The starting design is a 65-residue minibinder whose two helices lie against a largely hydrophobic, helical surface of its target, the SMODS and SLOG-associating 2TM effector domain-containing protein from Sphingobium yanoikuyae.

Starting design: MSLEDAKEFLKFLEGEDKELEELEKIVKKNDSDYAKLVLTLIKIAKEINKIYMEFIKEQIKKKES

Target: MTDGDFPRLVRDEQRYSDSLSKSHLPAARARYDYLLERRDKIQDQLRIGAMAVNAASLLGVLTALGTNLVSQSKFGVSISDLAYSAACFMLGTILAGAGAVIESWRVPGEAAEQFDRLSREESLRASLDTELNDLNRAQFIDQRDYLHELPPADFGYSLPAAWATTFAYGAWLAGMIMPLWRLSAMIKWLN

Computed backbone of the complex, before any changes:
Amino acid sequence: MTDGDFPRLVRDEQRYSDSLSKSHLPAARARYDYLLERRDKIQDQLRIGAMAVNAASLLGVLTALGTNLVSQSKFGVSISDLAYSAACFMLGTILAGAGAVIESWRVPGEAAEQFDRLSREESLRASLDTELNDLNRAQFIDQRDYLHELPPADFGYSLPAAWATTFAYGAWLAGMIMPLWRLSAMIKWLN
Amino acid sequence: MSLEDAKEFLKFLEGEDKELEELEKIVKKNDSDYAKLVLTLIKIAKEINKIYMEFIKEQIKKKES
Repeated sequence: MTDGDFPRLVRDEQRYSDSLSKSHLPAARARYDYLLERRDKIQDQLRIGAMAVNAASLLGVLTALGTNLVSQSKFGVSISDLAYSAACFMLGTILAGAGAVIESWRVPGEAAEQFDRLSREESLRASLDTELNDLNRAQFIDQRDYLHELPPADFGYSLPAAWATTFAYGAWLAGMIMPLWRLSAMIKWLN
Repeated sequence: MSLEDAKEFLKFLEGEDKELEELEKIVKKNDSDYAKLVLTLIKIAKEINKIYMEFIKEQIKKKES
């Protein structure tokens, strides 16, 4: 970098910073923040739903197993069919919980990263108020390049947690195959 | 997750825990190998439910502070 290139670089960053201050689009920013919040809320609702359906189905299957034991009824359901369903629902409950745990571990790390980003942005902005001759050229370039090359922030998204939630619903569906088969057969019998 | 949703889910989990405990009492009275298997499954379900209840209680505490 030549001596003439550095003053131009500083002016370009000043212009960029001024543009952000003056050209903010409040409606677009508000819409973006809303969509991120809605995405996170939907993900939480899906995770809670996966926990609830697996836990409730597990209780139902365990009640059927326990009732079949007490009544000694041949009218009941096959032990192996209900044991399969119970295992599926246990797995689904565990997977939904793992998703919640993964998300709870990831959020502090992302908050720390965002704090670091903000600290660096404040430092760079303060450098723009510093006299050009007093400015540390290497530090300014390093901070500028670092901030401009950062990928977009992806708050609240976790690919492992999303897959855990998906597999939790898969486990629920796998466990439901046998009870739905029996309900379908009973409906045919009544008709 | 909103504070109200967390409280409602905690109520659900508390109901699940109560139902599992009642079922455990019924199954404990039988000595068969089948009853021992069912009892083991009930105990595992109770432990999973307990972990969830503790997690949700912590989330509620964080949101209220």

Nothing here is measured in a lab: structures and outcomes alike are computed predictions. Each variant carries substitutions in the template, the best binder so far.

## Leu20→Ala + Tyr34→Phe

Leu20 touches target Leu59, while Tyr34 meets target Leu65, Leu69 and Ile79 and hydrogen-bonds to that Leu65's backbone. Does Leu20→Ala + Tyr34→Phe leave predicted binding better or worse?

Far worse, and no reliable pose emerges. Shortening the leucine and removing the tyrosine hydroxyl may both contribute.

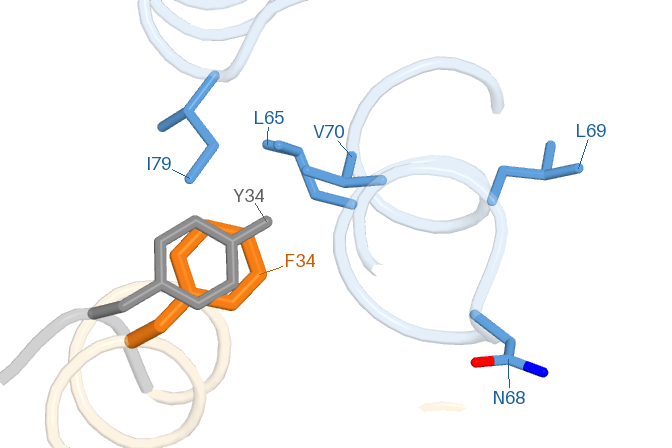
Tyr34→Phe is shown with the old side chain gray, the new one orange and target residues, including Leu65, Leu69 and Ile79, blue. Dashes in these pictures mark polar contacts in a single prediction; some don't hold up in repeat predictions, and the text doesn't count them.

## Tyr34→Phe + Leu41→Phe

Leu41 rests on target Leu62 and Met90, and Tyr34 bonds to the target backbone. Is Tyr34→Phe + Leu41→Phe predicted to bind worse than the template?

Yes, it is worse. Phe34 keeps its packing without the hydrogen bond, and Phe41 adds target Ala86. Other contacts disappear, including Ala45's with target Leu58, so the bulkier Phe41 may shift the helix.

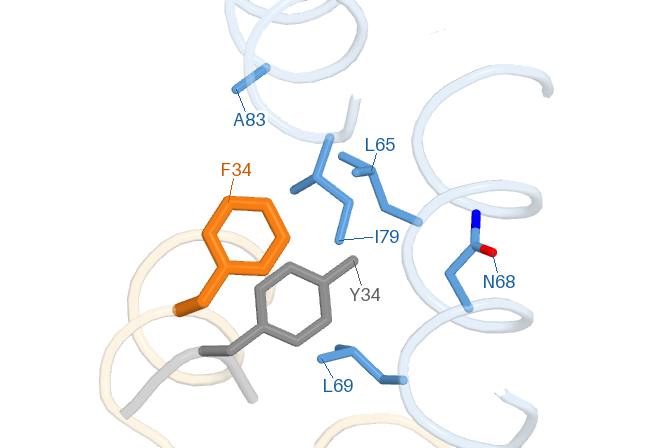
Tyr34→Phe appears beside target Leu65, Leu69 and Ile79.

## Tyr34→Asp + Lys61→Ala

Tyr34 lies against target Leu65, Leu69 and Ile79, whereas Lys61 has no lasting contact. Is Tyr34→Asp + Lys61→Ala expected to hold the target more tightly?

Seemingly yes, and it becomes the template. Asp34 touches only target Ile79, Ala61 stays off the interface, and Ile42 gains target Leu62. The contacts do not readily explain the gain, but the tyrosine's hydrogen bond appears dispensable.

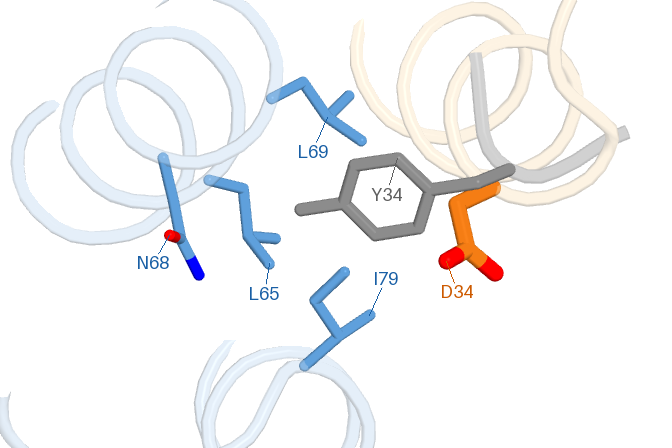
Tyr34→Asp is drawn with target Leu65, Leu69 and Ile79.

## Phe12→Leu + Leu23→Ile

Phe12 covers target Ala52, Ala55 and Ala56, and Leu23 meets target Leu62 and Thr63. Does Phe12→Leu + Leu23→Ile compromise predicted binding?

Yes, severely. Leu12 makes no lasting contact, and Ile23 keeps only target Thr63. The flat alanine patch probably needs a ring's reach, and isoleucine's branching may also fit poorly.

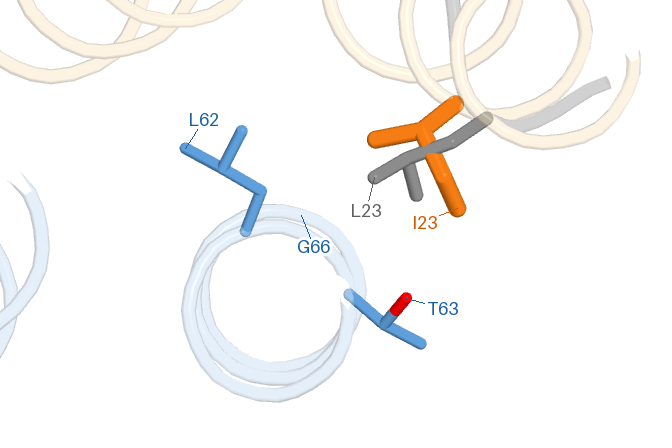
Leu23→Ile is shown near target Leu62, Thr63 and Gly66.

## Glu19→Asp + Leu23→Ser

Glu19 leans on target Leu59, and Leu23 on target Leu62 and Thr63. Is Glu19→Asp + Leu23→Ser enhancing, neutral or detrimental for computed affinity?

Strongly detrimental, leaving the binder's placement uncertain. Both replacements are shorter and polar, so they probably cover this greasy surface poorly.

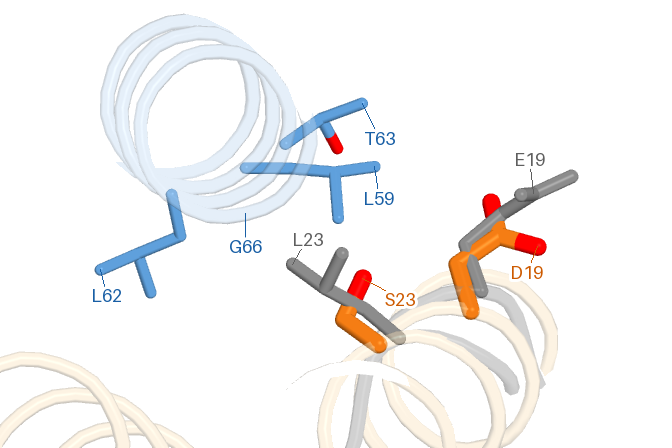
Leu23→Ser and Glu19→Asp appear with target Leu59, Leu62 and Thr63.

## Glu16→Ile + Val38→Met

Glu16 touches target Leu59, and Val38 sits against target Leu65 and Leu69. Is modelled binding better or worse after Glu16→Ile + Val38→Met?

Much worse, with no dependable complex to inspect. Methionine may be too long for valine's space, though losing the glutamate could matter as much.

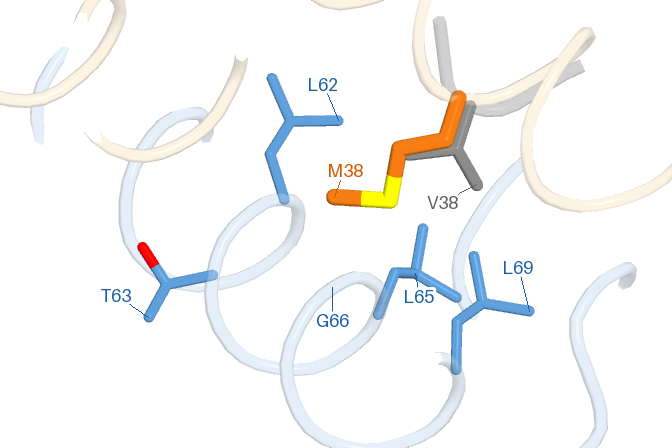
Val38→Met is drawn among target Leu62, Leu65 and Leu69.

## Glu16→Pro + Leu37→Val

Glu16 meets target Leu59 from the first helix, while Leu37 only grazes target Ala83. Is Glu16→Pro + Leu37→Val expected to bind worse than the template?

Yes, far worse, and the pose is unresolved. Proline lacks the backbone hydrogen that helices rely on, making it the likelier cause.

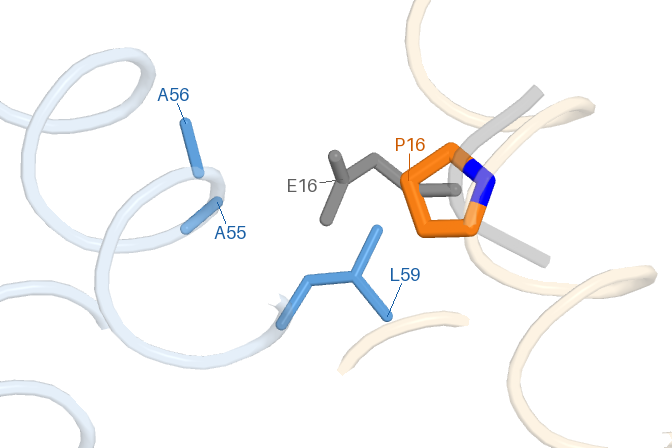
Glu16→Pro appears near target Ala55, Ala56 and Leu59.

## Leu20→Pro + Leu37→Arg

Leu20 rests on target Leu59, and Leu37 brushes target Ala83. Does Leu20→Pro + Leu37→Arg tighten the predicted grip?

Seemingly not; it loosens greatly, and no convincing pose remains. Proline may distort the first helix, while arginine brings charge near a nonpolar surface.

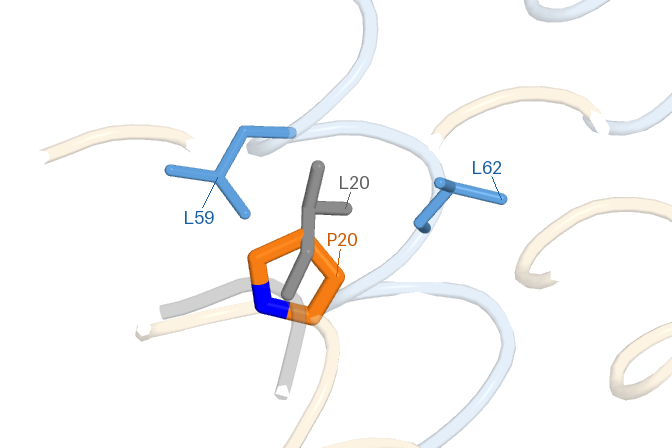
Leu20→Pro is shown beside target Leu59 and Leu62.

## Leu23→Met + Asp34→Gln

Leu23 contacts target Leu62 and Thr63, and Asp34 contacts target Ile79. Does Leu23→Met + Asp34→Gln compromise modelled binding?

Yes, badly. Met23 trades target Leu62 for Gly66, Gln34 merely skims target Leu69 and Ile79, and the second helix loses some packing. As with Ile23, losing target Leu62 suggests that leucine's shape matters here.

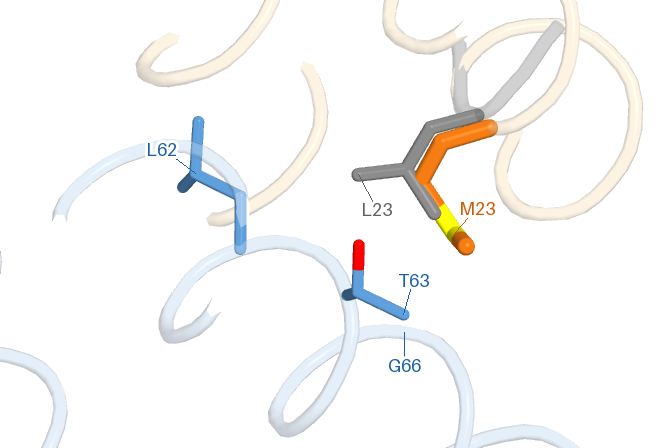
Leu23→Met is drawn with target Leu62, Thr63 and Gly66.

## Val38→Ile + Phe55→Trp

Val38 touches target Leu65 and Leu69, while Phe55 reaches only target Ala100. Is the predicted effect of Val38→Ile + Phe55→Trp on affinity enhancing, neutral or detrimental?

Enhancing, and both substitutions enter the template. Ile38 keeps valine's partners, while Trp55 adds target Ile48 and Met51 and a hydrogen bond to target Ser104. Binder Asn30 and Ala35 also regain contact with target Leu69. The larger ring plausibly helps by bridging the target's helices, although neither substitution is tested alone.

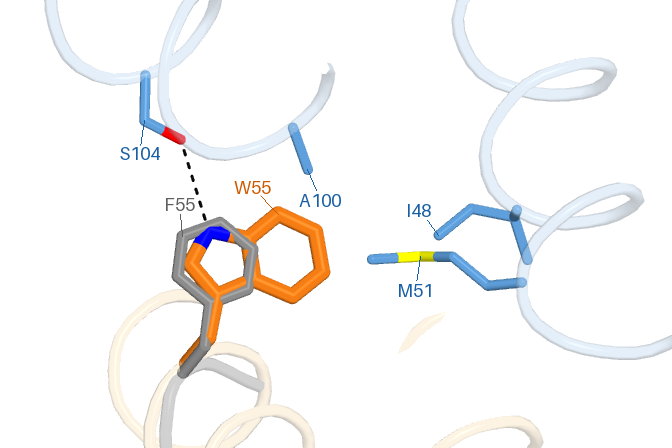
Phe55→Trp appears among target Ile48, Met51, Ala100 and Ser104.

## Phe12→Val + Asn30→Leu

Phe12 spans the target's alanine patch, and Asn30, in the binder's loop, touches target Leu69. Does Phe12→Val + Asn30→Leu make computed binding better or worse?

Far worse, without a trustworthy pose. Valine is probably too short to replace the ring.

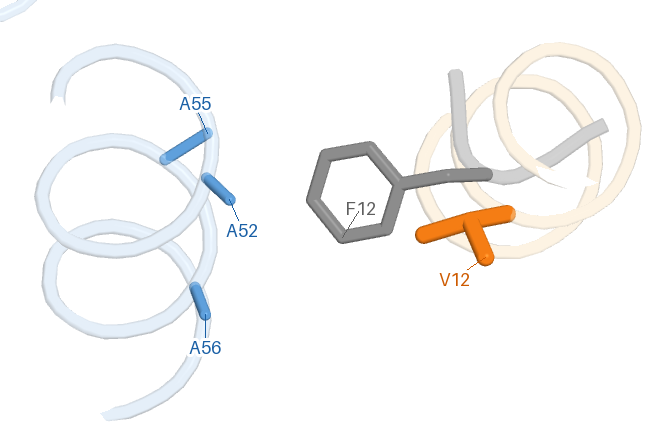
Phe12→Val is shown by target Ala52, Ala55 and Ala56.

## Glu16→Arg + Ala45→Gly

Glu16 lies on target Leu59, and Ala45 on target Leu58. Is Glu16→Arg + Ala45→Gly a worse predicted binder than the template?

Yes, by a wide margin. Arg16 moves to target Ala55, Gly45 only grazes target Met90, and binder Phe9 and Phe12 lose some packing. Glycine may loosen the helix, or arginine may unseat the nearby rings.

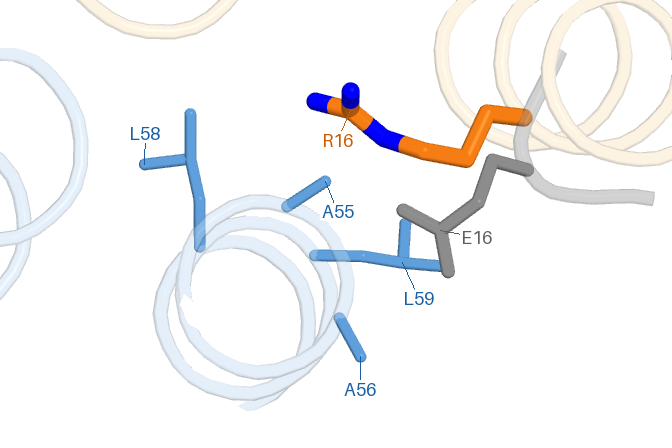
Glu16→Arg is drawn near target Ala55, Leu58 and Leu59.

## Phe12→Ala + Glu19→Ala

Phe12 covers target Ala52, Ala55 and Ala56, and Glu19 touches target Leu59. Is Phe12→Ala + Glu19→Ala predicted to hold on more tightly?

Seemingly not; its grip weakens sharply. Ala19 still reaches target Leu59, but Ala12 has no lasting contact, again pointing to the missing ring.

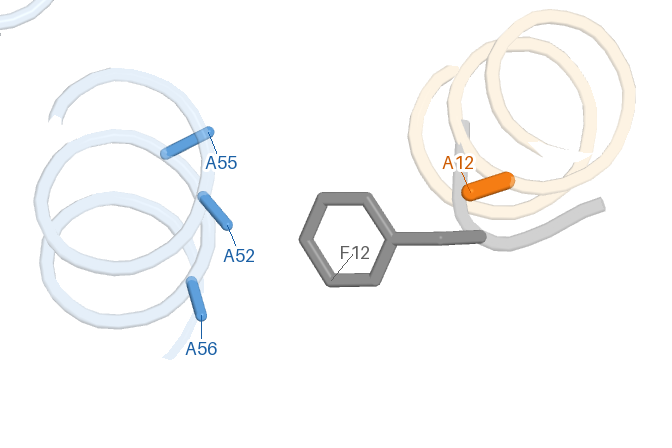
Phe12→Ala appears with target Ala52, Ala55 and Ala56.

## Glu16→Trp + Ile48→Thr

Glu16 meets target Leu59, and the binder's Ile48 meets target Ile94. Is Glu16→Trp + Ile48→Thr expected to compromise binding?

Yes, heavily, and the binder cannot be placed reliably. Tryptophan may crowd the interface, while threonine offers less hydrophobic surface.

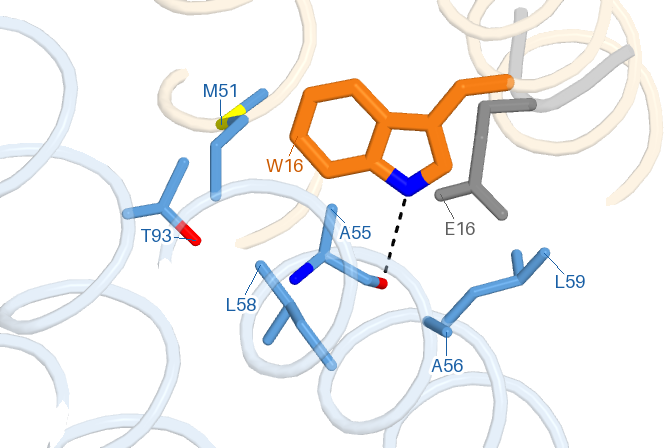
Glu16→Trp is shown among target Ala55, Leu58 and Leu59.

## Asn30→Tyr + Ile48→Tyr

Asn30 touches target Leu69, and binder Ile48 touches target Ile94. Is Asn30→Tyr + Ile48→Tyr enhancing, neutral or detrimental for modelled affinity?

About neutral, so the template stays. Tyr30 adds target Val70, and Tyr48 adds target Met90 and Thr93, while Trp55 loses its hydrogen bond. The cost of accommodating bulky, hydroxyl-bearing rings may offset the extra packing.

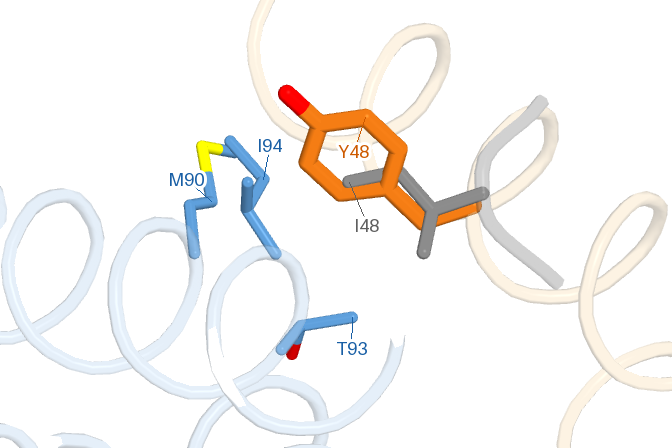
Ile48→Tyr is drawn beside target Met90, Thr93 and Ile94.

## Asn30→Phe + Ile48→Leu

Binder Asn30 and Ile48 still rest on target Leu69 and Ile94, respectively. Does Asn30→Phe + Ile48→Leu leave predicted binding better or worse?

Better, and both are kept. Phe30 adds target Val70, and Leu48 adds target Met90 and Thr93. Elsewhere, Val27 gains target Leu69 and Leu41 gains target Ala83. The tyrosines reach the same partners as Phe30 and Leu48, so the advantage may lie in fit and lower polarity.

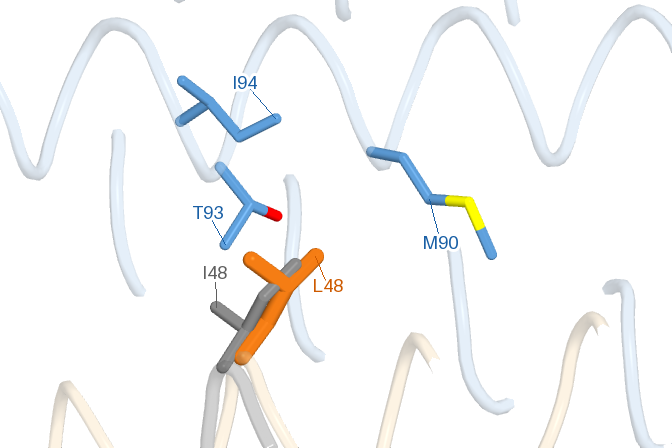
Ile48→Leu appears beside target Met90, Thr93 and Ile94.

## What does this target want from a binder?

The best design carries Asn30→Phe + Tyr34→Asp + Val38→Ile + Ile48→Leu + Phe55→Trp + Lys61→Ala. It is predicted to bind far better than the start, through a confidently modelled interface.

Final design: MSLEDAKEFLKFLEGEDKELEELEKIVKKFDSDDAKLILTLIKIAKELNKIYMEWIKEQIAKKES

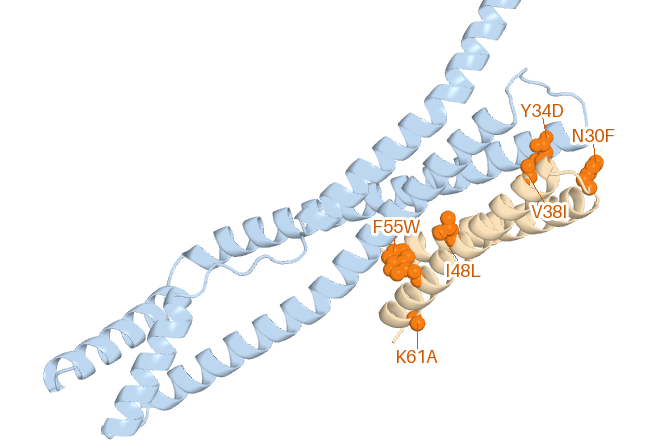
The final complex shows the target in pale blue and the binder in pale orange, with side chains that differ from the start as orange spheres.

The predictions favor well-fitted hydrophobic packing from intact helices, though paired substitutions leave individual credit uncertain. On the binder's first helix, they favor Phe12 over the target's alanine patch, with Phe9 alongside, and Leu23 against target Leu62 and Thr63. Binder Glu16, Glu19 and Leu20 surround target Leu59, and every variant that changes one fares far worse.

In the loop and second helix, they favor Phe30 and Ile38 around target Leu69, Leu41 and Leu48 around target Met90, and the broad ring of Trp55 between target Met51 and Ala100. Hydrogen bonds from positions 34 and 55 seem optional, since the best design lacks both.

The predictions argue against proline or glycine within the helices, smaller side chains at positions 12 and 20, and replacing Leu23 even with a similar hydrophobic residue.